Antibody Fv variants against Arabidopsis VPS28-1

The target was vacuolar protein sorting-associated protein 28 homolog 1 (VPS28-1) from Arabidopsis thaliana.

Target sequence: MEVKLWNDKREREMYENFAELYAIIKATEKLEKAYIRDLISPSEYETECQKLIVHFKTLSASLKDMVPNIERFAETYKMDCSAAVYRLVTSGVPATVEHRAAASASTSSSASVVAECVQNFITSMDSLKLNMVAVDQVYPLLSDLSASLNKLSILPPDFEGKIKMKEWLLRLSKMGASDELTEQQARQLHFDLESSYNSFMAALPNAGN

Starting Fv, numbered sequentially along each chain: VH: QVQLVQSGAEVKKPGASVKVSCKASGYTFWRYGINWVRQAPGQGLEWMGWISALEGYTDYAQKVQGRVTMTADTSTSTAYMDLRSLRSDDTAVYYCARDRQKIPYYGMDVWGQGTTVTVSS VL: DIVMTQTPLSLSVTPGQPASISCKSSQSLLYSDGKTYLYWYLQKPGQPPQLLIYEVSNRFSGVPDRFSGSGSGTDFTLKISRVEAEDVGIYYCMQTMKLPLTFGQGTKVEIK

Computed backbone of the complex, before any changes:
């Protein structure tokens, strides 16, 4: 015997959308885990992940008034779905697409990419010296730098600059666009940029001549 | 009219249990969470816990963990709070309160009238 | 648990005069979504609490504009620009940054 949960068509649609949103988060978590464990091919994973992302975007928009924050929802319901929350809310694309984008960036000419990296390092450090410390000023600079470093295949995957810039981008992504770095944060970022730049120059072939 | 109506006053002896009901009307019951908040005589407000009306997910304050069970019946739009092993310091007015959203982070906008529970020898 | 501390605990006000209540939290109430999870309630004599202010500064439906909230991080203030007789009661701040939800001790507002 079914329990009546709604009094009209709109309420029924809302309930069905909510149930589907919950299911999509759970299904995405299982899919991400299956992919990491090599239980599903990259091709099958990408197709299914893209379907879930599209459905999630539609459902989350329709349910915004009831569930305004998916991360808090998942925590409250103890869903243990951190991979799904990253995929659906933070990334917005399948892991295979992320990897392919990073790999494609690395096929650029090395000399051209080295010049791009140097320009991005210098622009970022100079902007901090000019006291450009708002998140919406700093984030694009570090994003461009990180992208250029990822294009350069001669750098190891654990290159300090890649790691440090990724950490800073994650930190900045949790701040408001008009928020400003504190004086201490700006000094640390400047130090990390200089340290990373020195390591970058040392990692280039024949840089020490 | 959005309304929460609670069951009547209870007088209990130490060691007994009490089950307070909270009947919702005027809104779609499953879309919002229900909190339980108590107030000892002359004291402030103390959150006891929360339940998601349809899914039955709960979170309880540590002070009452193990002695409280919160349930909800969507067919009757009624939430329940069952407090066991009553002590004299459980004497309070018990309120149910509806969340403004599905989860408890956005404030409580509608409160029941309160249920006085007195625990005495 | 996030501890909420209100000052003063009692306030006696001449009708028509302003009142101000402070609330301090033991941790920041700012979440990564840019929202600050601080709420104000009024409990009139013999009544259940009622929501006044949500998310620091937003008046709930039906709340007169003489009530205003402000603050950020850990420091918050509720102001009543001109206290009226119906404003008598106990005012509570509450946080929803983390479970368990916690209230301040309450500030009793009386008319002189």
């Amino acid at each position: 015997m079914e329990v009546k949960l709604w009094n009209d068509k709109r309420e029924r649609e809302m309930y069905e959308n909510f149930a589907e949103l919950y299911a999509i988060i759970k299904a995405t978590e299982k899919l991400e885990k299956a992919y990491i464990r090599d239980l599903i091919s990259p091709s099958e994973y990408e197709t299914e992940c893209q379907k879930l992302i599209v459905h999630f975007k539609t459902l989350s928009a329709s349910l915004k008034d009831m569930v305004p924050n998916i991360e808090r929802f998942a925590e409250t319901y103890k869903m243990d779905c951190s991979a799904a929350v990253y995929r659906l809310v933070t990334s917005g694309v399948p892991a295979t697409v992320e990897h392919r984008a990073a790999a494609s960036a690395s096929t650029s000419s090395s000399a051209s990419v080295v010049a791009e990296c140097v320009q991005n390092f210098i622009t970022s450090m100079d902007s901090l010296k000019l006291n450009m410390v708002a998140v919406d000023q700093v984030y694009p600079l570090l994003s461009d730098l990180s992208a250029s470093l990822n294009k350069l295949s001669i750098l190891p995957p654990d290159f300090e600059g890649k790691i440090k810039m990724k950490e800073w981008l994650l930190r900045l992504s949790k701040m408001g666009a008009s928020d400003e770095l504190t004086e201490q944060q700006a000094r640390q970022l400047h130090f990390d940029l200089e340290s990373s730049y020195n390591s970058f120059m040392a990692a280039l072939p024949n840089a020490g001549n | 009219q959005v309304q929460l109506v609670q069951s009547g006053a209870e007088v209990k002896k130490p060691g007994a249990s009490v089950k307070v009901s909270c009947k919702a009307s005027g809104y779609t019951f499953w879309r919002y969470g229900i909190n339980w908040v108590r107030q000892a005589p002359g004291q402030g407000l103390e959150w006891m816990g929360w339940i998601s009306a349809l899914e039955g997910y709960t979170d309880y304050a540590q002070k009452v963990q193990g002695r409280v069970t919160m349930t909800a019946d969507t067919s009757t739009s009624t939430a329940y709070m069952d407090l066991r092993s009553l002590r004299s310091d459980d004497t309070a007015v018990y309120y149910c309160a509806r969340d403004r959203q599905k989860i408890p982070y956005y404030g409580m906008d509608v409160w029941g009238q309160g249920t006085t529970v007195t625990v005495s020898s | 648990d996030i501890v909420m501390t209100q000052t003063p605990l009692s306030l006696s006000v001449t009708p028509g005069q302003p009142a101000s209540i402070s609330c301090k939290s033991s941790q920041s109430l700012l979440y990564s979504d840019g929202k600050t999870y601080l709420y104000w309630y009024l409990q009139k004599p013999g009544q259940p609490p009622q929501l006044l202010i949500y998310e620091v500064s937003n008046r709930f439906s039906g709340v007169p504009d003489r009530f205003s909230g402000s603050g950020s991080g850990t420091d918050f203030t509720l102001k009543i620009s001109r206290v009226e007789a119906e404003d008598v009661g106990i005012y509570y701040c509450m946080q929803t940054m983390k479970l368990p939800l916690t209230f301040g001790q309450g500030t009793k507002v009386e008319i002189k």

All structures and binding effects described here were predicted by a model, and none was measured in an experiment.

The first variant, heavy-chain I103Y, scored far below the starting Fv. I103, in CDR-H3, had rested against target R72, F73, T76 and Y77, which lay along a helix. With tyrosine there, the Fv could not be placed reliably on the target. The larger, polar-tipped ring may not have fitted a space suited to an aliphatic side chain.

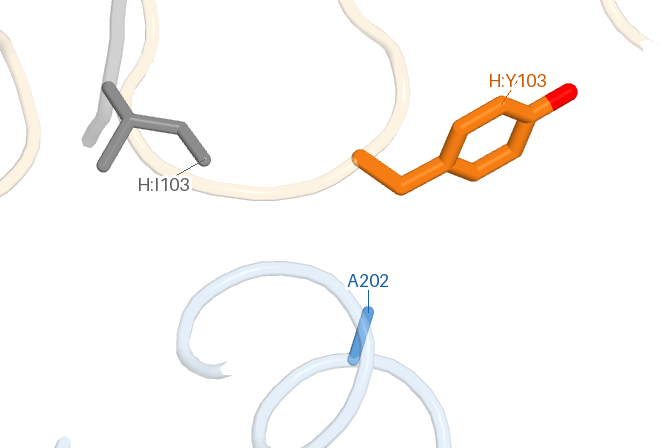
Heavy-chain I103Y near target A202, with the parent laid onto the new pose, the old side chain in gray, the new one in orange and the target in blue. The close-ups each come from a single predicted structure, whose polar contacts are dashed; the discussion ignores those that don't recur across predictions.

Heavy-chain W50S/Y106M was predicted to be severely damaging. In the parent sequence, W50 in CDR-H2 lay against target T76, and Y106 in CDR-H3 against target P68. The variant had no trustworthy binding pose. Aromatic rings make good partners for proline and for the methyl group of threonine, so either loss could have mattered.

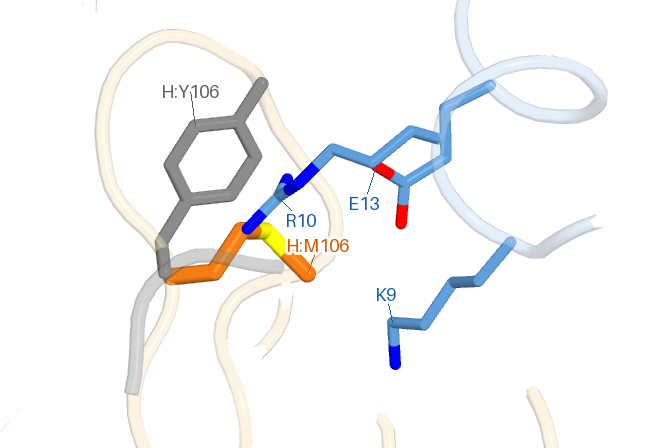
Heavy-chain Y106M with target K9, R10 and E13, the parent overlaid on the new pose.

With heavy-chain Y105F/Y106M, predicted binding was much weaker. Y105 in CDR-H3 had leaned on target R72 and hydrogen-bonded to target T76. Phenylalanine kept the ring without its hydroxyl, but the resulting complex was too uncertain to interpret, and the effects of the two edits could not be separated.

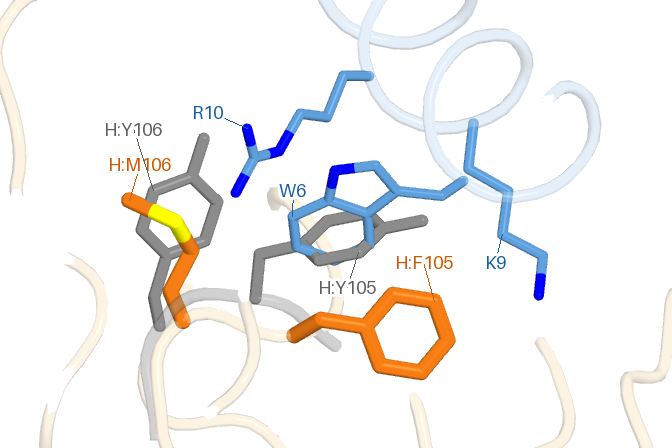
Heavy-chain Y105F/Y106M with target W6, K9 and R10, the parent overlaid on the new pose.

Heavy-chain W50M/Y106M was far inferior by the score. It replaced the rings that had met target T76 and P68 with flexible hydrophobic side chains, and no dependable pose emerged. Keeping position 50 hydrophobic was therefore not enough, at least alongside Y106M.

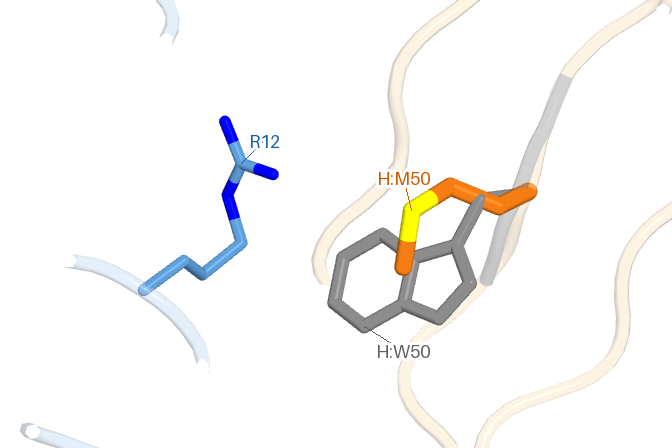
Heavy-chain W50M with target R12, the parent overlaid on the new pose.

Heavy-chain S52V/Y106M scored far below the parent sequence, which remained the starting Fv. S52 in CDR-H2 had only grazed target Y77, and the variant's placement was again uncertain. Y106M was common to all these paired edits, making it the natural suspect, but it was never tried alone.

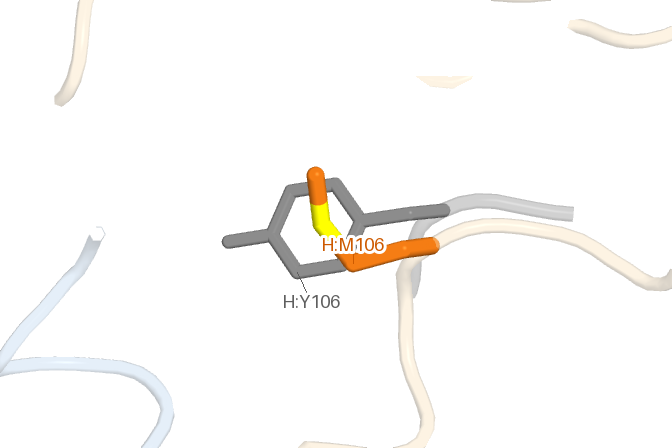
Heavy-chain Y106M, the parent overlaid on the new pose, with no target residue near enough to draw.

Heavy-chain K102M was predicted to be advantageous and became part of the parent sequence. At this CDR-H3 position, both lysine and methionine sat against target F18 and M66 and made a backbone-to-backbone hydrogen bond with M66. Methionine probably offered similar reach without bringing a charge into a hydrophobic patch. Elsewhere, heavy-chain W30 exchanged target Y15 and F18 for R10 and E11, the backbone of heavy-chain L54 gained a hydrogen bond to target K4, and heavy-chain T28 lost its bond to target E11.

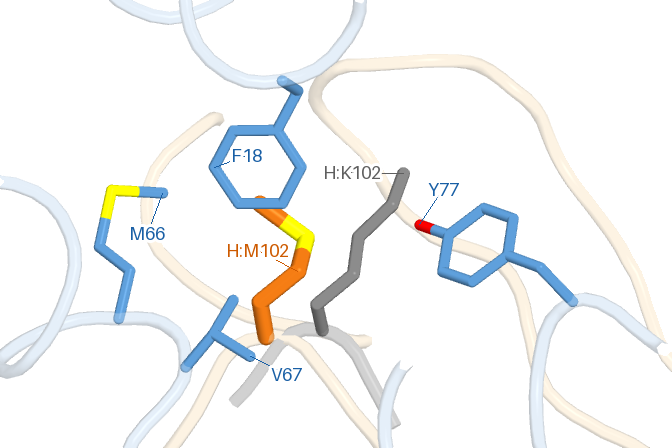
Heavy-chain K102M with target F18, M66, V67 and Y77.

Heavy-chain R31I/light-chain M97E made the modelled interaction much weaker and was dropped. R31 in CDR-H1 had touched target M66 while lying near the like charge of target R10. Isoleucine removed that repulsion and contacted target M14 and M66, while light-chain E97 in CDR-L3 kept the backbone hydrogen bond to target R72. These local contacts did not explain the decline. Heavy-chain W30 and L54 did lose their recently gained contacts, but neither edit could be singled out.

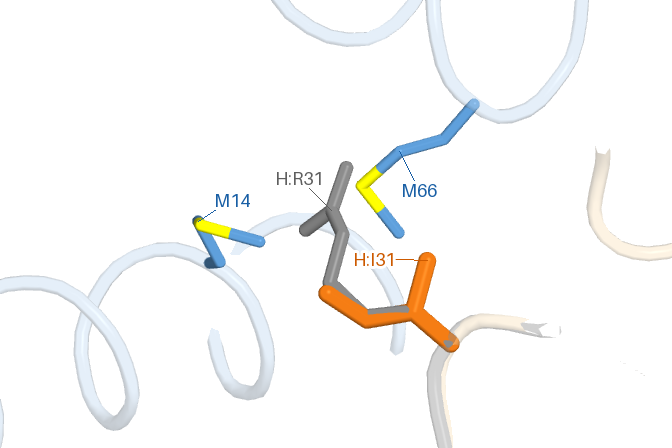
Heavy-chain R31I with target M14 and M66, the parent overlaid on the new pose.

Heavy-chain Q101N/light-chain T96S was superior by the score, and both edits were carried forward. In CDR-H3, Q101 had rested on target P68, whereas the shorter asparagine hydrogen-bonded to the backbone of target D65 and lay against M66. Light-chain position 96, in CDR-L3, kept its backbone bond to target R72. Heavy-chain R31 also gained a bond to the target D65 backbone and light-chain Y37 reached target R72, although heavy-chain M102 lost its backbone bond to target M66. The shorter amide may have suited this stretch of backbone, but the gain belonged to the pair.

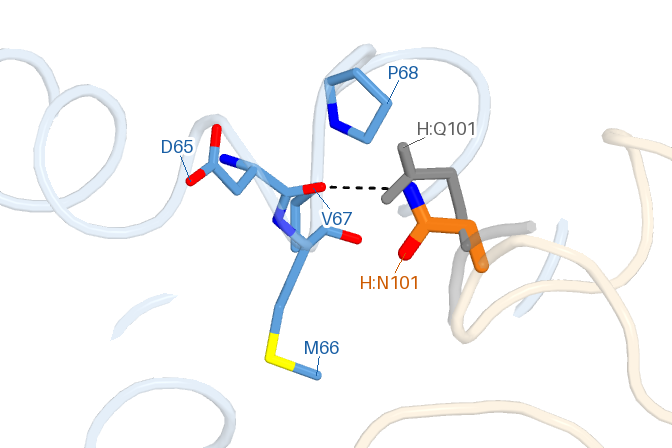
Heavy-chain Q101N with target D65, M66, V67 and P68.

Predicted binding was much weaker with heavy-chain E55F. The CDR-H2 glutamate had nestled among target Y15, F18 and Y77, hydrogen-bonding to Y77. Phenylalanine kept only the packing against Y77, and heavy-chain T74 in the framework lost its hydrogen bond to target E11. Aromatic as this patch was, it appeared to want a polar partner for its tyrosine.

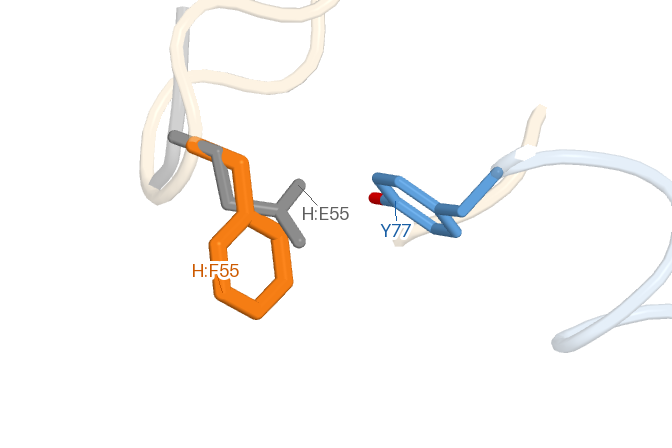
Heavy-chain E55F with target Y77, the parent overlaid on the new pose.

Heavy-chain I103M was predicted to be tolerated, scoring about level with the parent sequence, and was not kept. Isoleucine by then contacted target R72 and T76. Methionine retained T76 and reached V67 and F73 but gave up R72, while neighbouring heavy-chain N101 and M102 lost their packing on target M66 and F18, respectively. The gains and losses plausibly cancelled.

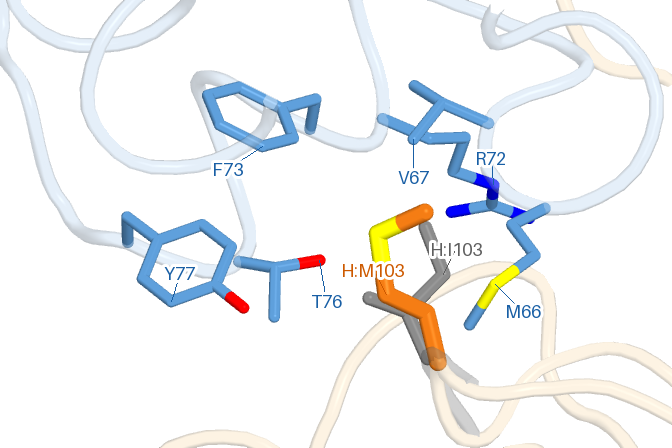
Heavy-chain I103M with target M66, V67, R72, F73, T76 and Y77.

Heavy-chain I103L scored slightly above the parent sequence and was adopted. Leucine held on to target R72 and T76 and added F73, with no contact changes elsewhere. Moving the branch one carbon outward probably fitted the helix face a little better. Together with the tyrosine and methionine variants, this suggested a site for a medium-sized, non-aromatic hydrophobic residue.

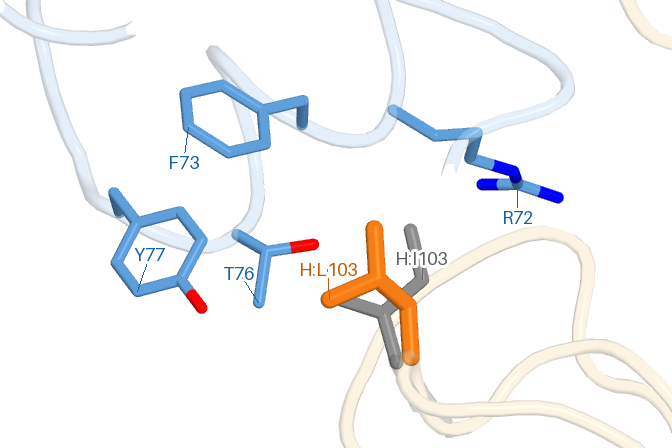
Heavy-chain I103L with target R72, F73, T76 and Y77.

The modelled interaction got weaker with heavy-chain E55I. Isoleucine still touched target F18 and Y77 but lost Y15 and the hydrogen bond to Y77. New contacts elsewhere, including a bond from heavy-chain T74 to target K4, did not compensate. As with phenylalanine, the missing hydrogen-bond acceptor was a likely cause.

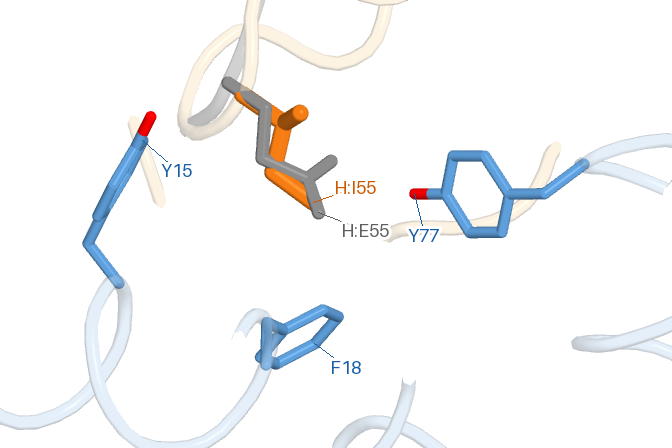
Heavy-chain E55I with target Y15, F18 and Y77.

Heavy-chain E55F/light-chain Y31L was inferior by the score. Heavy-chain F55 met target Y15 and Y77, without F18 or the hydrogen bond. Light-chain Y31 in CDR-L1 had spanned target E71, R72 and E75 and hydrogen-bonded to E75, whereas leucine reached only R72. Light-chain S32 also lost its bond to target E71. Both edits removed polar contacts, so both may have contributed. The decline was milder than for E55F alone, but the parent sequence differed, so this did not show that Y31L helped.

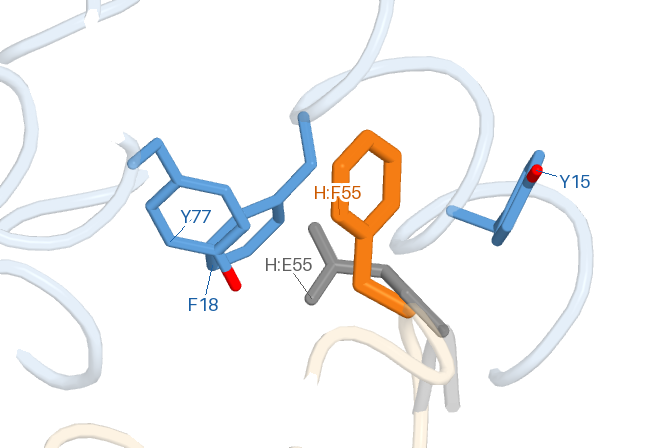
Heavy-chain E55F with target Y15, F18 and Y77.

Heavy-chain R31F was predicted to be damaging and was not kept. Arginine had contacted target M66 and hydrogen-bonded to the D65 backbone. Phenylalanine lay against both residues but could not donate that bond, which may have been the cost here. That would not account for the earlier R31I-containing variant, whose parent sequence lacked the bond, so arginine may have had a wider role.

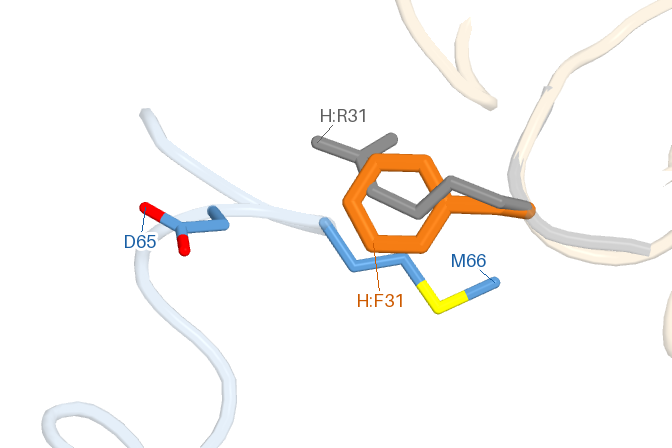
Heavy-chain R31F with target D65 and M66.

The best design overall carried heavy-chain Q101N/K102M/I103L and light-chain T96S. It scored far above the starting Fv, and its interface was predicted with confidence.

Final Fv: VH: QVQLVQSGAEVKKPGASVKVSCKASGYTFWRYGINWVRQAPGQGLEWMGWISALEGYTDYAQKVQGRVTMTADTSTSTAYMDLRSLRSDDTAVYYCARDRNMLPYYGMDVWGQGTTVTVSS VL: DIVMTQTPLSLSVTPGQPASISCKSSQSLLYSDGKTYLYWYLQKPGQPPQLLIYEVSNRFSGVPDRFSGSGSGTDFTLKISRVEAEDVGIYYCMQSMKLPLTFGQGTKVEIK

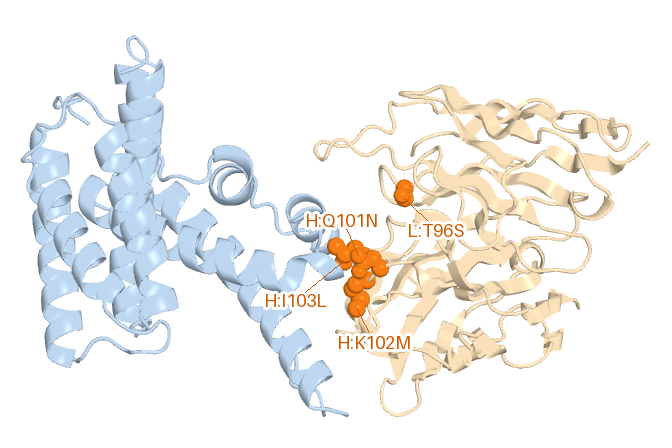
The whole final complex, with the target in pale blue, the Fv in pale orange and the side chains that differ from the start as orange spheres.

For this target, the predictions favored moderately sized hydrophobic side chains in CDR-H3: methionine at heavy-chain 102 against target F18 and M66, and leucine, narrowly, at heavy-chain 103 against target R72, F73 and T76. Around these they favored hydrogen-bonding residues, namely heavy-chain E55 for target Y77, and heavy-chain R31 and N101 for the target D65 backbone, with N101 assessed only alongside light-chain S96.

The favored design also retained heavy-chain W50 and Y105 by target T76, and light-chain Y31 by target E75. Heavy-chain W30 and L54 covered target M14, and heavy-chain D59 formed a salt bridge with target K78, though none of these three was varied. The predictions argued against tyrosine at heavy-chain 103, any of the tested pairs containing heavy-chain Y106M, and trading the polar groups at heavy-chain 31 or 55 for purely hydrophobic side chains.